# Designing a minibinder against a MerR family regulator

The target is a MerR family transcriptional regulator from Spirochaetales: MAAYGIGDMEKLLGVKAHVIRYWEKEIPLIQPRKNPGGRRVYAKRDLLILFRLKYLLYERHFTLEGARDQLFRELTGGGDAGAAAKQDLKALIEALRSDLVDLYFLVHNREQP

The starting design is a 63-residue minibinder: SLFREAAEAARQGPEELERWLRSLPPDELYRLALSYAGFAERNPDNPDVQAVNDEIVKVVASQ

Co-folded model of the target and the binder:
Amino acid sequence: MAAYGIGDMEKLLGVKAHVIRYWEKEIPLIQPRKNPGGRRVYAKRDLLILFRLKYLLYERHFTLEGARDQLFRELTGGGDAGAAAKQDLKALIEALRSDLVDLYFLVHNREQP
Amino acid sequence: SLFREAAEAARQGPEELERWLRSLPPDELYRLALSYAGFAERNPDNPDVQAVNDEIVKVVASQ
Repeated sequence: MAAYGIGDMEKLLGVKAHVIRYWEKEIPLIQPRKNPGGRRVYAKRDLLILFRLKYLLYERHFTLEGARDQLFRELTGGGDAGAAAKQDLKALIEALRSDLVDLYFLVHNREQP
Repeated sequence: SLFREAAEAARQGPEELERWLRSLPPDELYRLALSYAGFAERNPDNPDVQAVNDEIVKVVASQ
């Protein structure tokens, strides 16, 4: 299990720690654990969220609020789904079919050496 | 779906998976990465799923 400290995240993202901490404060989806020393420990998922966030802010020029809303939709699969889920029955059907592929992958890969 | 394509590339080896991942537009790569991380969390004991997730993390982090 990979674990990243704030210094690792600065190097990987090219963004200073105080900016990363500000993003965490504004985006509840980013909740790294803290070790006994009180220092942040980022999981792989936190890293992926932060890279997506950086891309949305810097390359797509989203506001922080807009990026937060977009990340929420992407990470929850649109649990509420918003207008996108209502507008695309095909996407719902494809998601159900994707579950079958995931199950097939899980079963076959569990048996591999 | 991108999960199927990822699984197909992974079956051909980590080098083909990496090549396929690097061929994706950034928007698709990051969305796949987030979706697959959720799948990996639901399958913590599946080493093939974890290996794919690790490769995605590697590619994302090397951007």

The site on the target is mostly helical. Leu47, Leu48, Ile49, Phe51, Tyr55 and Leu75 offer hydrophobic surface, alongside the positive Lys44, Arg45, Arg52 and Arg60 and the negative Glu74. The binder meets it with its third and fourth helices.

Each candidate adds one binder mutation to the best design so far and is compared with that design. All structures and outcomes here come from computation, not from laboratory measurement.

## Candidate 1: L34E

Is L34E tolerated without loss of predicted affinity?

Result: No, predicted affinity falls sharply. Leu34, on helix 3, rests against the target's Leu48, Ile49, Arg52 and Leu75. With glutamate, no reliable binding arrangement emerges, probably because burying a charge among these largely oily neighbours is costly.

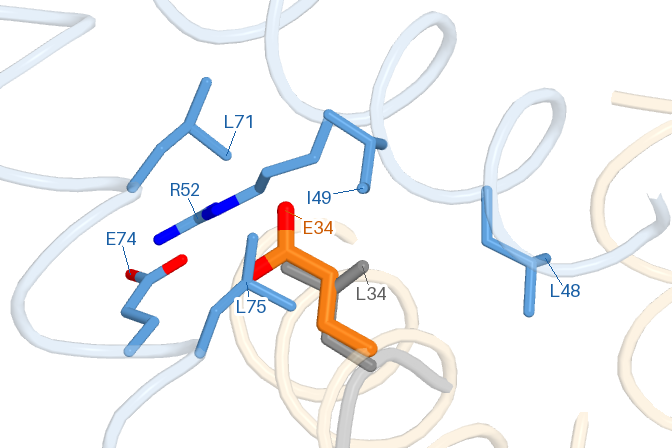
L34E is overlaid on the earlier pose, with the old side chain gray, the new one orange, and target Leu48, Ile49, Arg52, Leu71, Glu74 and Leu75 blue. The close-ups each come from a single predicted structure, whose polar contacts are dashed; some don't hold up in repeat predictions, and the text doesn't count them.

## Candidate 2: D54E

Would D54E make a stronger or a weaker binder in the model?

Result: Neither; it seems equivalent. Asp54, on helix 4, forms a salt bridge with target Lys44. The longer glutamate keeps that bridge as the binder shifts, so either acid appears to serve. Asp54 stays.

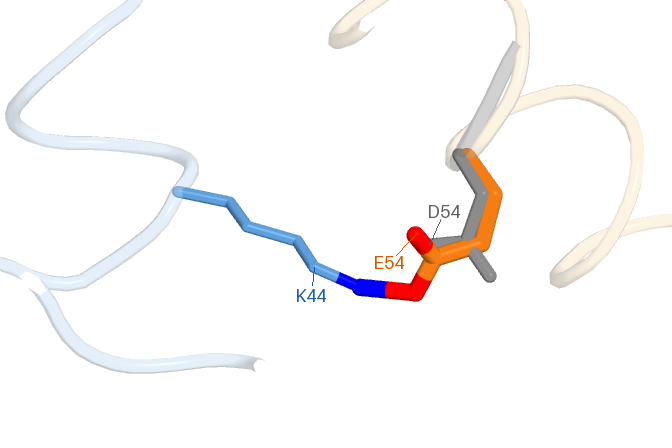
D54E is shown beside target Lys44.

## Candidate 3: Y30D

Could Y30D boost binding to the target?

Result: No, it is predicted to reduce binding greatly. Tyr30, on helix 3, lies against the target's Phe51, Arg52 and Tyr55. Aspartate leaves the binder without a dependable placement, plausibly because a short, charged group cannot replace a broad ring.

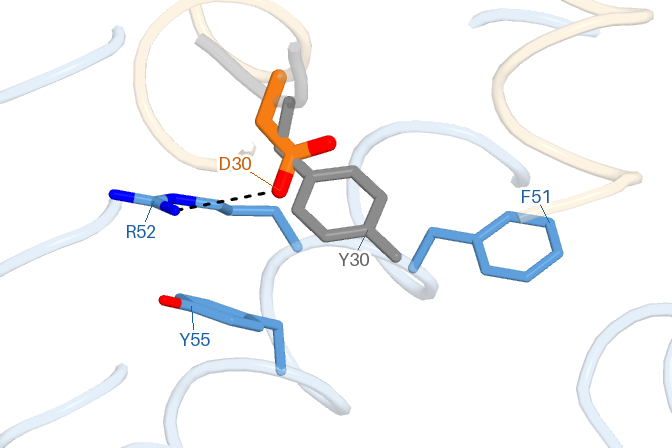
Y30D is shown with target Phe51, Arg52 and Tyr55.

## Candidate 4: E41K

Does E41K affect how the binder holds the target?

Result: It seems to: predicted binding weakens. Glu41, on helix 3, pairs with target Arg45, whereas lysine only grazes it. The binder shifts, and its Arg31 leaves target Glu74. Losing the salt bridge is the likely cost.

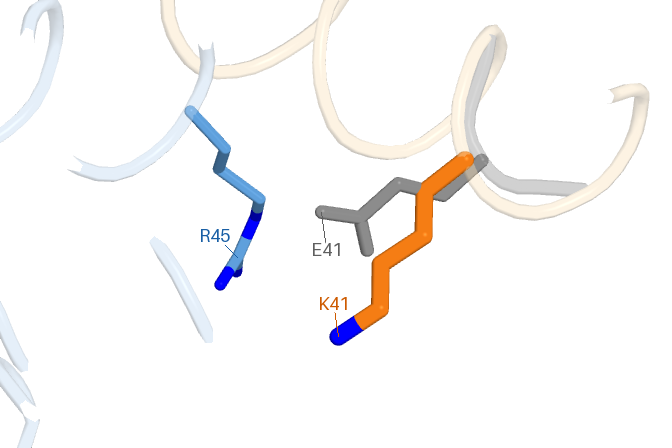
E41K is shown beside target Arg45.

## Candidate 5: S35E

Is S35E predicted to be affinity-enhancing, affinity-reducing or neutral?

Result: Affinity-enhancing in the model, and it is carried forward. Ser35, on helix 3, has no consistent partner, while glutamate lies against target Glu74. Like charges should repel, so this contact does not explain the gain.

The accompanying shift may matter more. Binder Asp27 gains a backbone hydrogen bond with target Arg52, and binder Leu34 trades the target's Leu48 for Leu71 and Glu74.

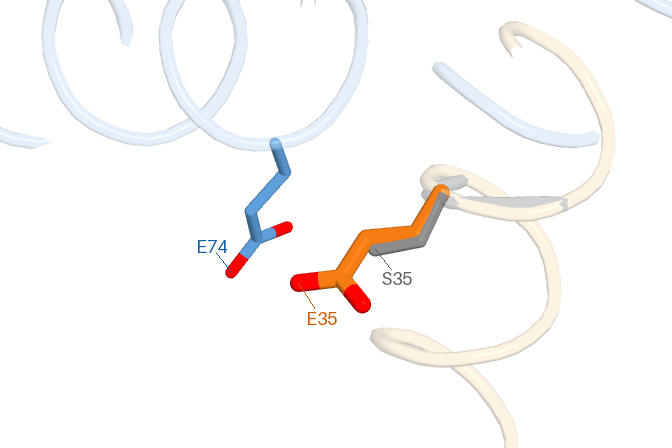
S35E is shown beside target Glu74.

## Candidate 6: N53Y

Would you expect N53Y to help the binder engage the target?

Result: Yes, it is predicted to help. Asn53, on helix 4, hardly reaches target Leu48. Tyrosine presses against the target's Lys44 and Leu48 and hydrogen bonds to the backbone of its Arg45, probably filling unused space.

As the binder resettles, its Leu34 returns from the target's Leu71 and Glu74 to Leu48, and its Asp27 loses the backbone bond. The best design so far now carries S35E and N53Y.

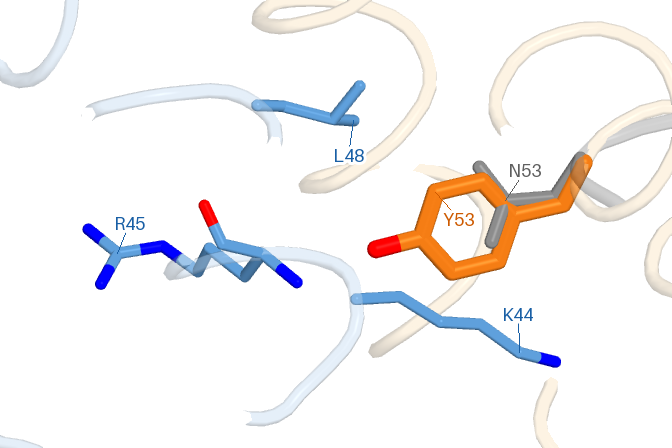
N53Y is shown with target Lys44, Arg45 and Leu48.

## Candidate 7: A7G

Is A7G tolerated without loss of predicted affinity?

Result: Yes, predicted affinity is about unchanged. Ala7, on helix 1, touches target Leu106, outside the main site, while glycine has no lasting contact. That touch seems dispensable, but with no gain, Ala7 stays.

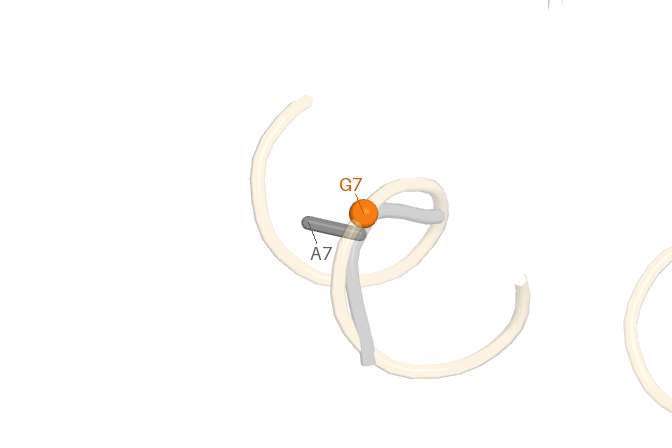
A7G is shown with no target residue near enough to draw.

## Candidate 8: S1N

Would S1N strengthen or weaken predicted binding?

Result: Neither, it seems. Ser1, at the binder's N-terminus, hydrogen bonds to target Asp99, and asparagine finds no regular partner. Chain ends are often mobile, which may make this bond worth little. Ser1 stays.

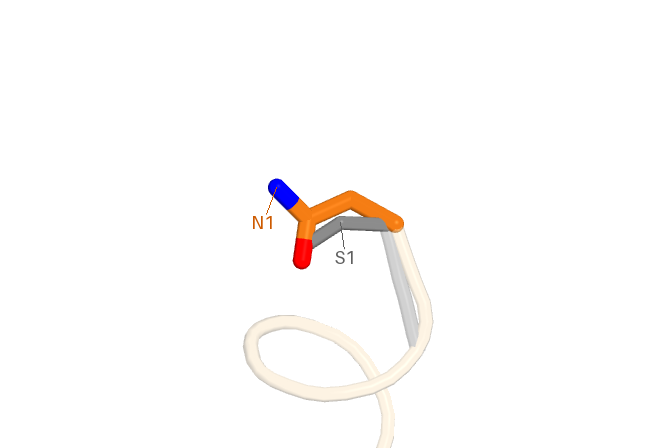
S1N is shown with no target residue in drawing range.

## Candidate 9: R31K

Could R31K tighten the binder's grip?

Result: No, binding is expected to stay level. Arg31, on helix 3, lies against target Arg52, bringing two positive charges close. Lysine touches the target's Arg52 and Glu74 without that close approach of charges, apparently to little net effect. Arg31 stays.

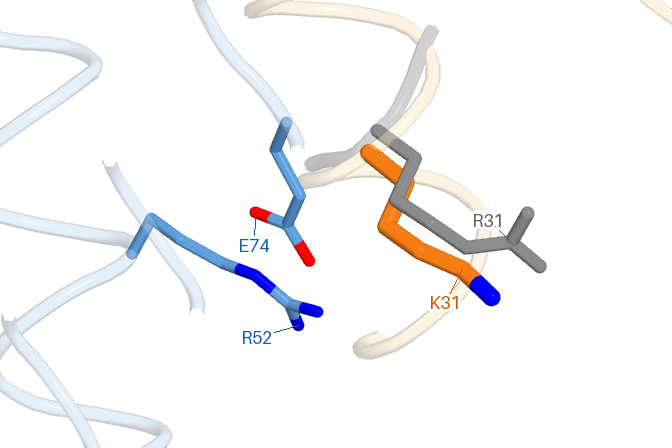
R31K is shown with target Arg52 and Glu74.

## Candidate 10: D27R

Does D27R make a difference to binding?

Result: It seems to: modelled binding becomes far weaker. Asp27, on helix 3, forms a salt bridge with target Arg52 and touches target Tyr55. Arginine instead puts a positive charge beside Arg52, probably turning attraction into repulsion. Binder Arg31 and Leu34 also lose that target arginine, and new contacts with target Lys44 do not compensate.

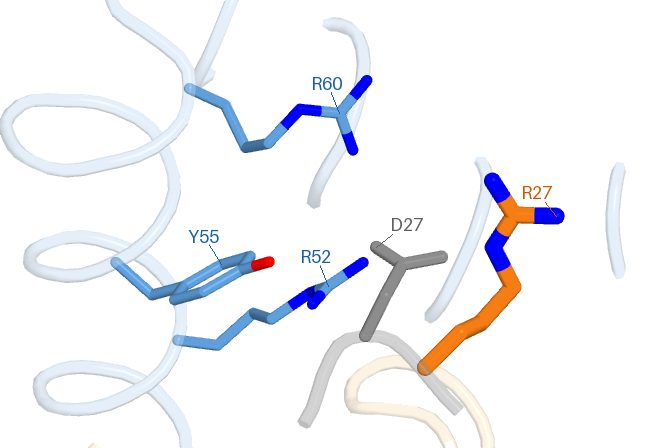
D27R is shown with target Arg52, Tyr55 and Arg60.

## Candidate 11: A33M

How would you classify A33M: affinity-enhancing, affinity-reducing or neutral?

Result: Strongly affinity-reducing, by prediction. Ala33, on helix 3, sits against target Leu48, and with methionine no convincing complex forms. Both side chains are nonpolar, so lack of room is the likely problem.

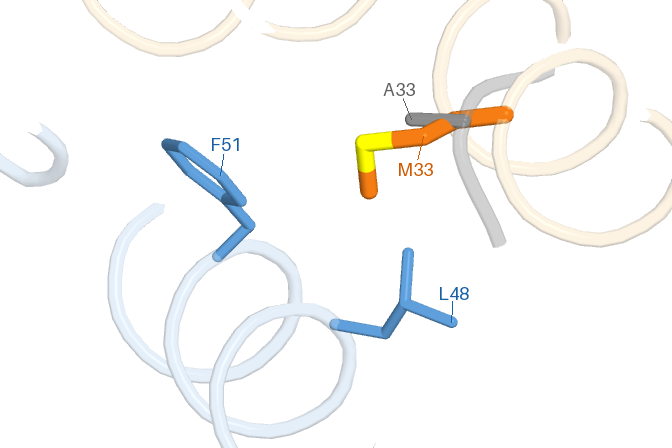
A33M is shown with target Leu48 and Phe51.

## Candidate 12: Y53W

Should Y53W help the binder engage the target?

Result: No, it is expected to hinder engagement. Tryptophan keeps tyrosine's contacts with the target's Lys44 and Leu48, but hydrogen bonds to its Tyr4 instead of its Arg45 backbone. Binder Asp27 and Tyr30 both lose target Tyr55. Despite added contacts around the target's Lys44 and Leu48, the larger ring may push the binder into a poorer position.

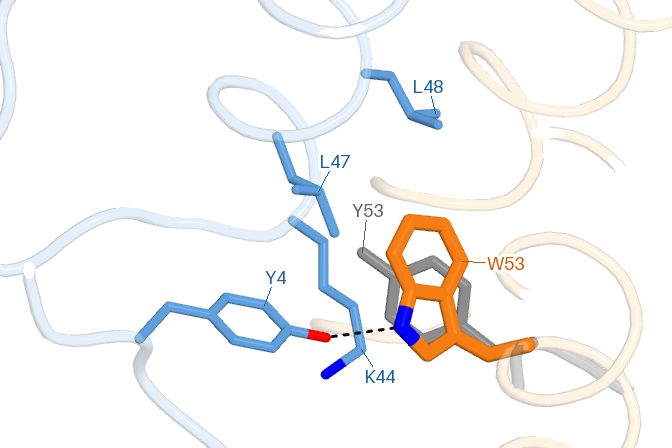
Y53W is shown with target Tyr4, Lys44, Leu47 and Leu48.

## Candidate 13: Y30A

Can the binder tolerate Y30A without losing predicted affinity?

Result: No, predicted affinity is lost. Of tyrosine's target partners, Phe51, Arg52 and Tyr55, alanine keeps only Arg52. Binder Asp27 and Arg31 also lose contacts. Since alanine adds no charge, the loss suggests that the ring itself matters.

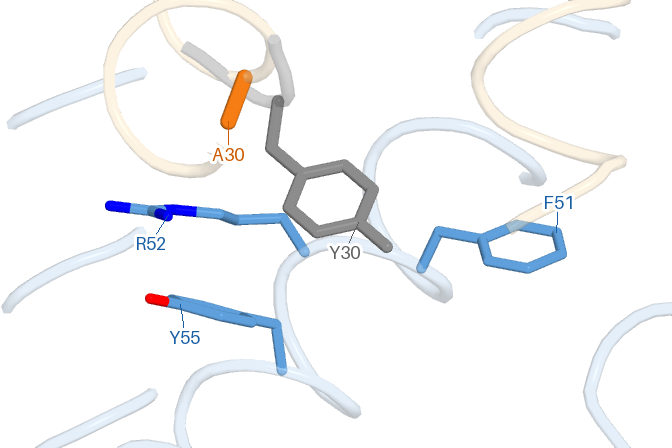
Y30A is shown with target Phe51, Arg52 and Tyr55.

## Candidate 14: P26M

Would the P26M variant be a stronger or a weaker binder?

Result: Neither; it is predicted to be equivalent. Pro26, on helix 3, leans on target Tyr55, and methionine does the same after a shift. Either nonpolar side chain seems adequate, and Pro26 stays.

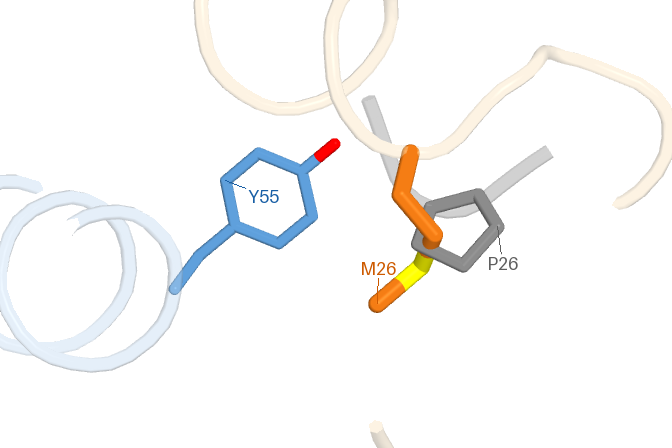
P26M is shown beside target Tyr55.

## Candidate 15: V57W

Could V57W boost binding?

Result: No, it reduces computed binding. Val57, on helix 4, fits against the target's Lys44 and Leu48. Tryptophan keeps Lys44 and reaches the target's Ala2 and Tyr4, hydrogen bonding to the latter. However, both it and binder Leu34 lose target Leu48 as the binder moves, suggesting that the bulk disturbs the fit.

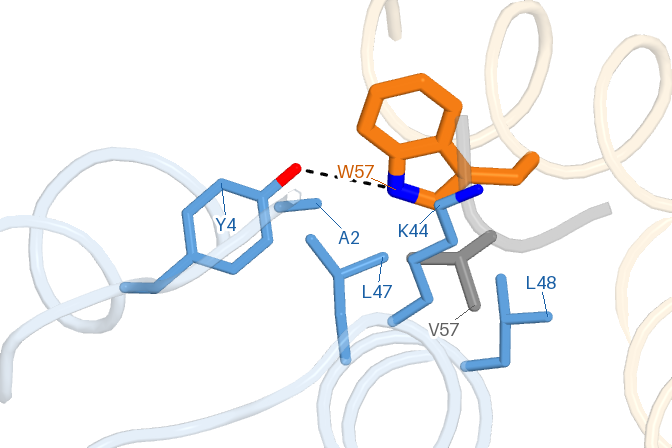
V57W is shown with target Ala2, Tyr4, Lys44, Leu47 and Leu48.

## Candidate 16: F3Y

Does F3Y affect predicted binding?

Result: It doesn't appear to. Phe3, on helix 1, touches the target's Asp99 and Leu103, while tyrosine holds no steady contact in the shifted complex. These outlying contacts seem to contribute little, and Phe3 stays.

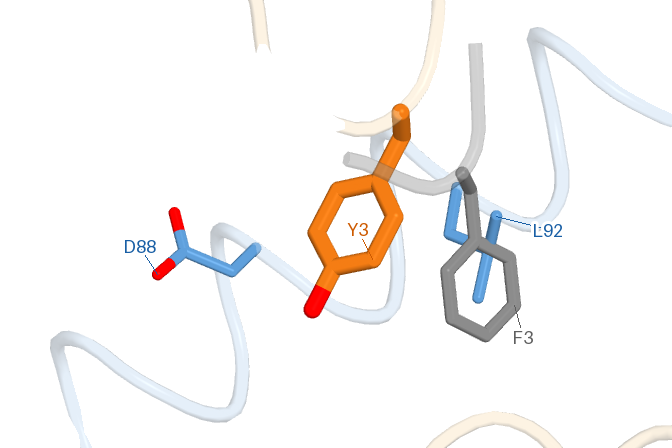
F3Y is shown with target Asp88 and Leu92.

## Candidate 17: A61P

Is A61P affinity-enhancing, affinity-reducing or neutral?

Result: Neutral, as modelled. Ala61, late in helix 4, only brushes the target's Leu12, Leu47 and Phe51, whereas proline settles against them as the binder shifts. Proline usually disrupts helices but may cost little so near the chain's end. Ala61 stays.

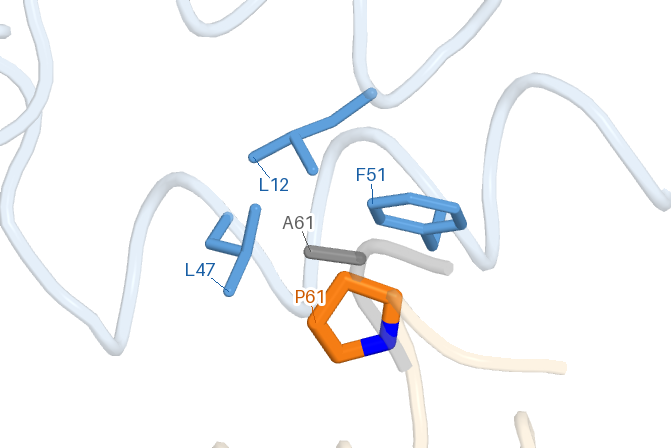
A61P is shown with target Leu12, Leu47 and Phe51.

## Candidate 18: Y30N

Would you expect Y30N to aid engagement?

Result: No, it is predicted to hinder it severely. Asparagine keeps target Arg52 but loses the target's Phe51 and Tyr55. Like aspartate, it suffers a larger drop than alanine, perhaps because a short polar group both lacks the ring and sits poorly beside aromatic neighbours.

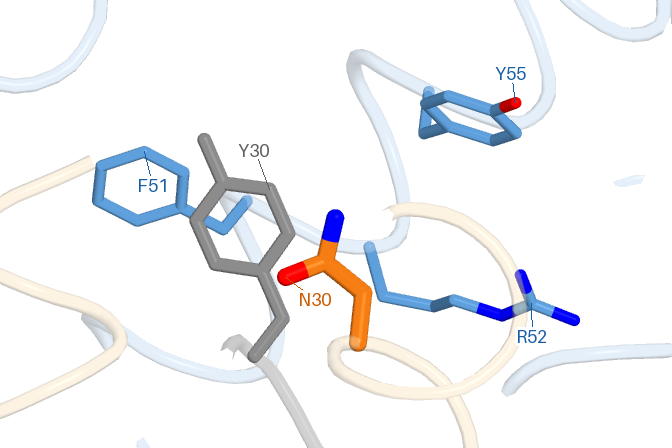
Y30N is shown with target Phe51, Arg52 and Tyr55.

## Candidate 19: L34V

Is L34V tolerated without loss of predicted affinity?

Result: Yes, and predicted affinity even improves, so the mutation is kept. On the target, valine retains Arg52 and Leu75 and trades Leu48 and Ile49 for Leu71 and Glu74. Binder Asp27 regains its backbone bond with target Arg52, binder Glu35 meets target Glu74, and binder Arg42 hydrogen bonds to the backbone of target Leu75.

A smaller side chain that, unlike glutamate, remains hydrophobic may let helix 3 seat better. Some of these contacts also arise with V57W, A61P and Y30N, so those alone cannot explain the gain.

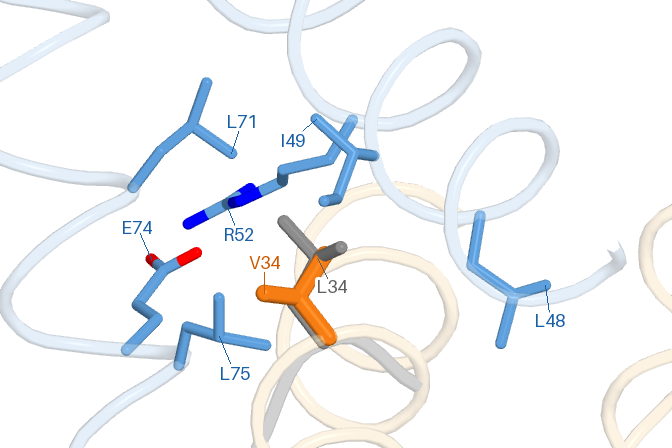
L34V is shown with target Leu48, Ile49, Arg52, Leu71, Glu74 and Leu75.

## S35E, N53Y and L34V together

The best design overall carries these three mutations and is predicted to bind far better than the start, with a confidently modelled interface.

Its sequence is: SLFREAAEAARQGPEELERWLRSLPPDELYRLAVEYAGFAERNPDNPDVQAVYDEIVKVVASQ

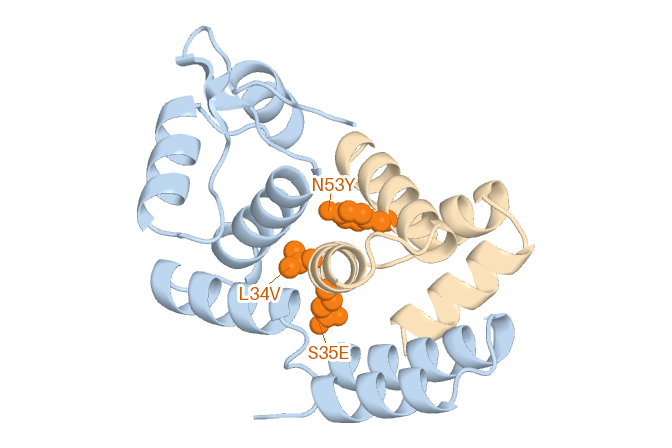
The whole final complex shows the target in pale blue and the binder in pale orange, with L34V, S35E and N53Y as orange spheres.

## What this target wants from a binder

The predictions favor a closely fitted, largely hydrophobic face on binder helices 3 and 4. Position 30 wants tyrosine's ring against the target's Phe51, Arg52 and Tyr55. Position 34 prefers valine to leucine, and position 33 favors little alanine over methionine. Tyrosine at 53 and valine at 57 suit the target's Lys44 and Leu48.

Around that face, the predictions favor acids opposite the target's positive residues: binder Asp27 for Arg52 and Arg60, binder Glu41 for Arg45, and either acid at 54 for Lys44. Glutamate is also favored at 35, for unclear reasons. The mutations tried at binder positions 1, 3, 7, 26, 31 and 61 make little difference.

The predictions argue against reversing the charge at 27 or 41, putting an acid at 34, removing the ring at 30, enlarging 33, or placing tryptophan at 53 or 57.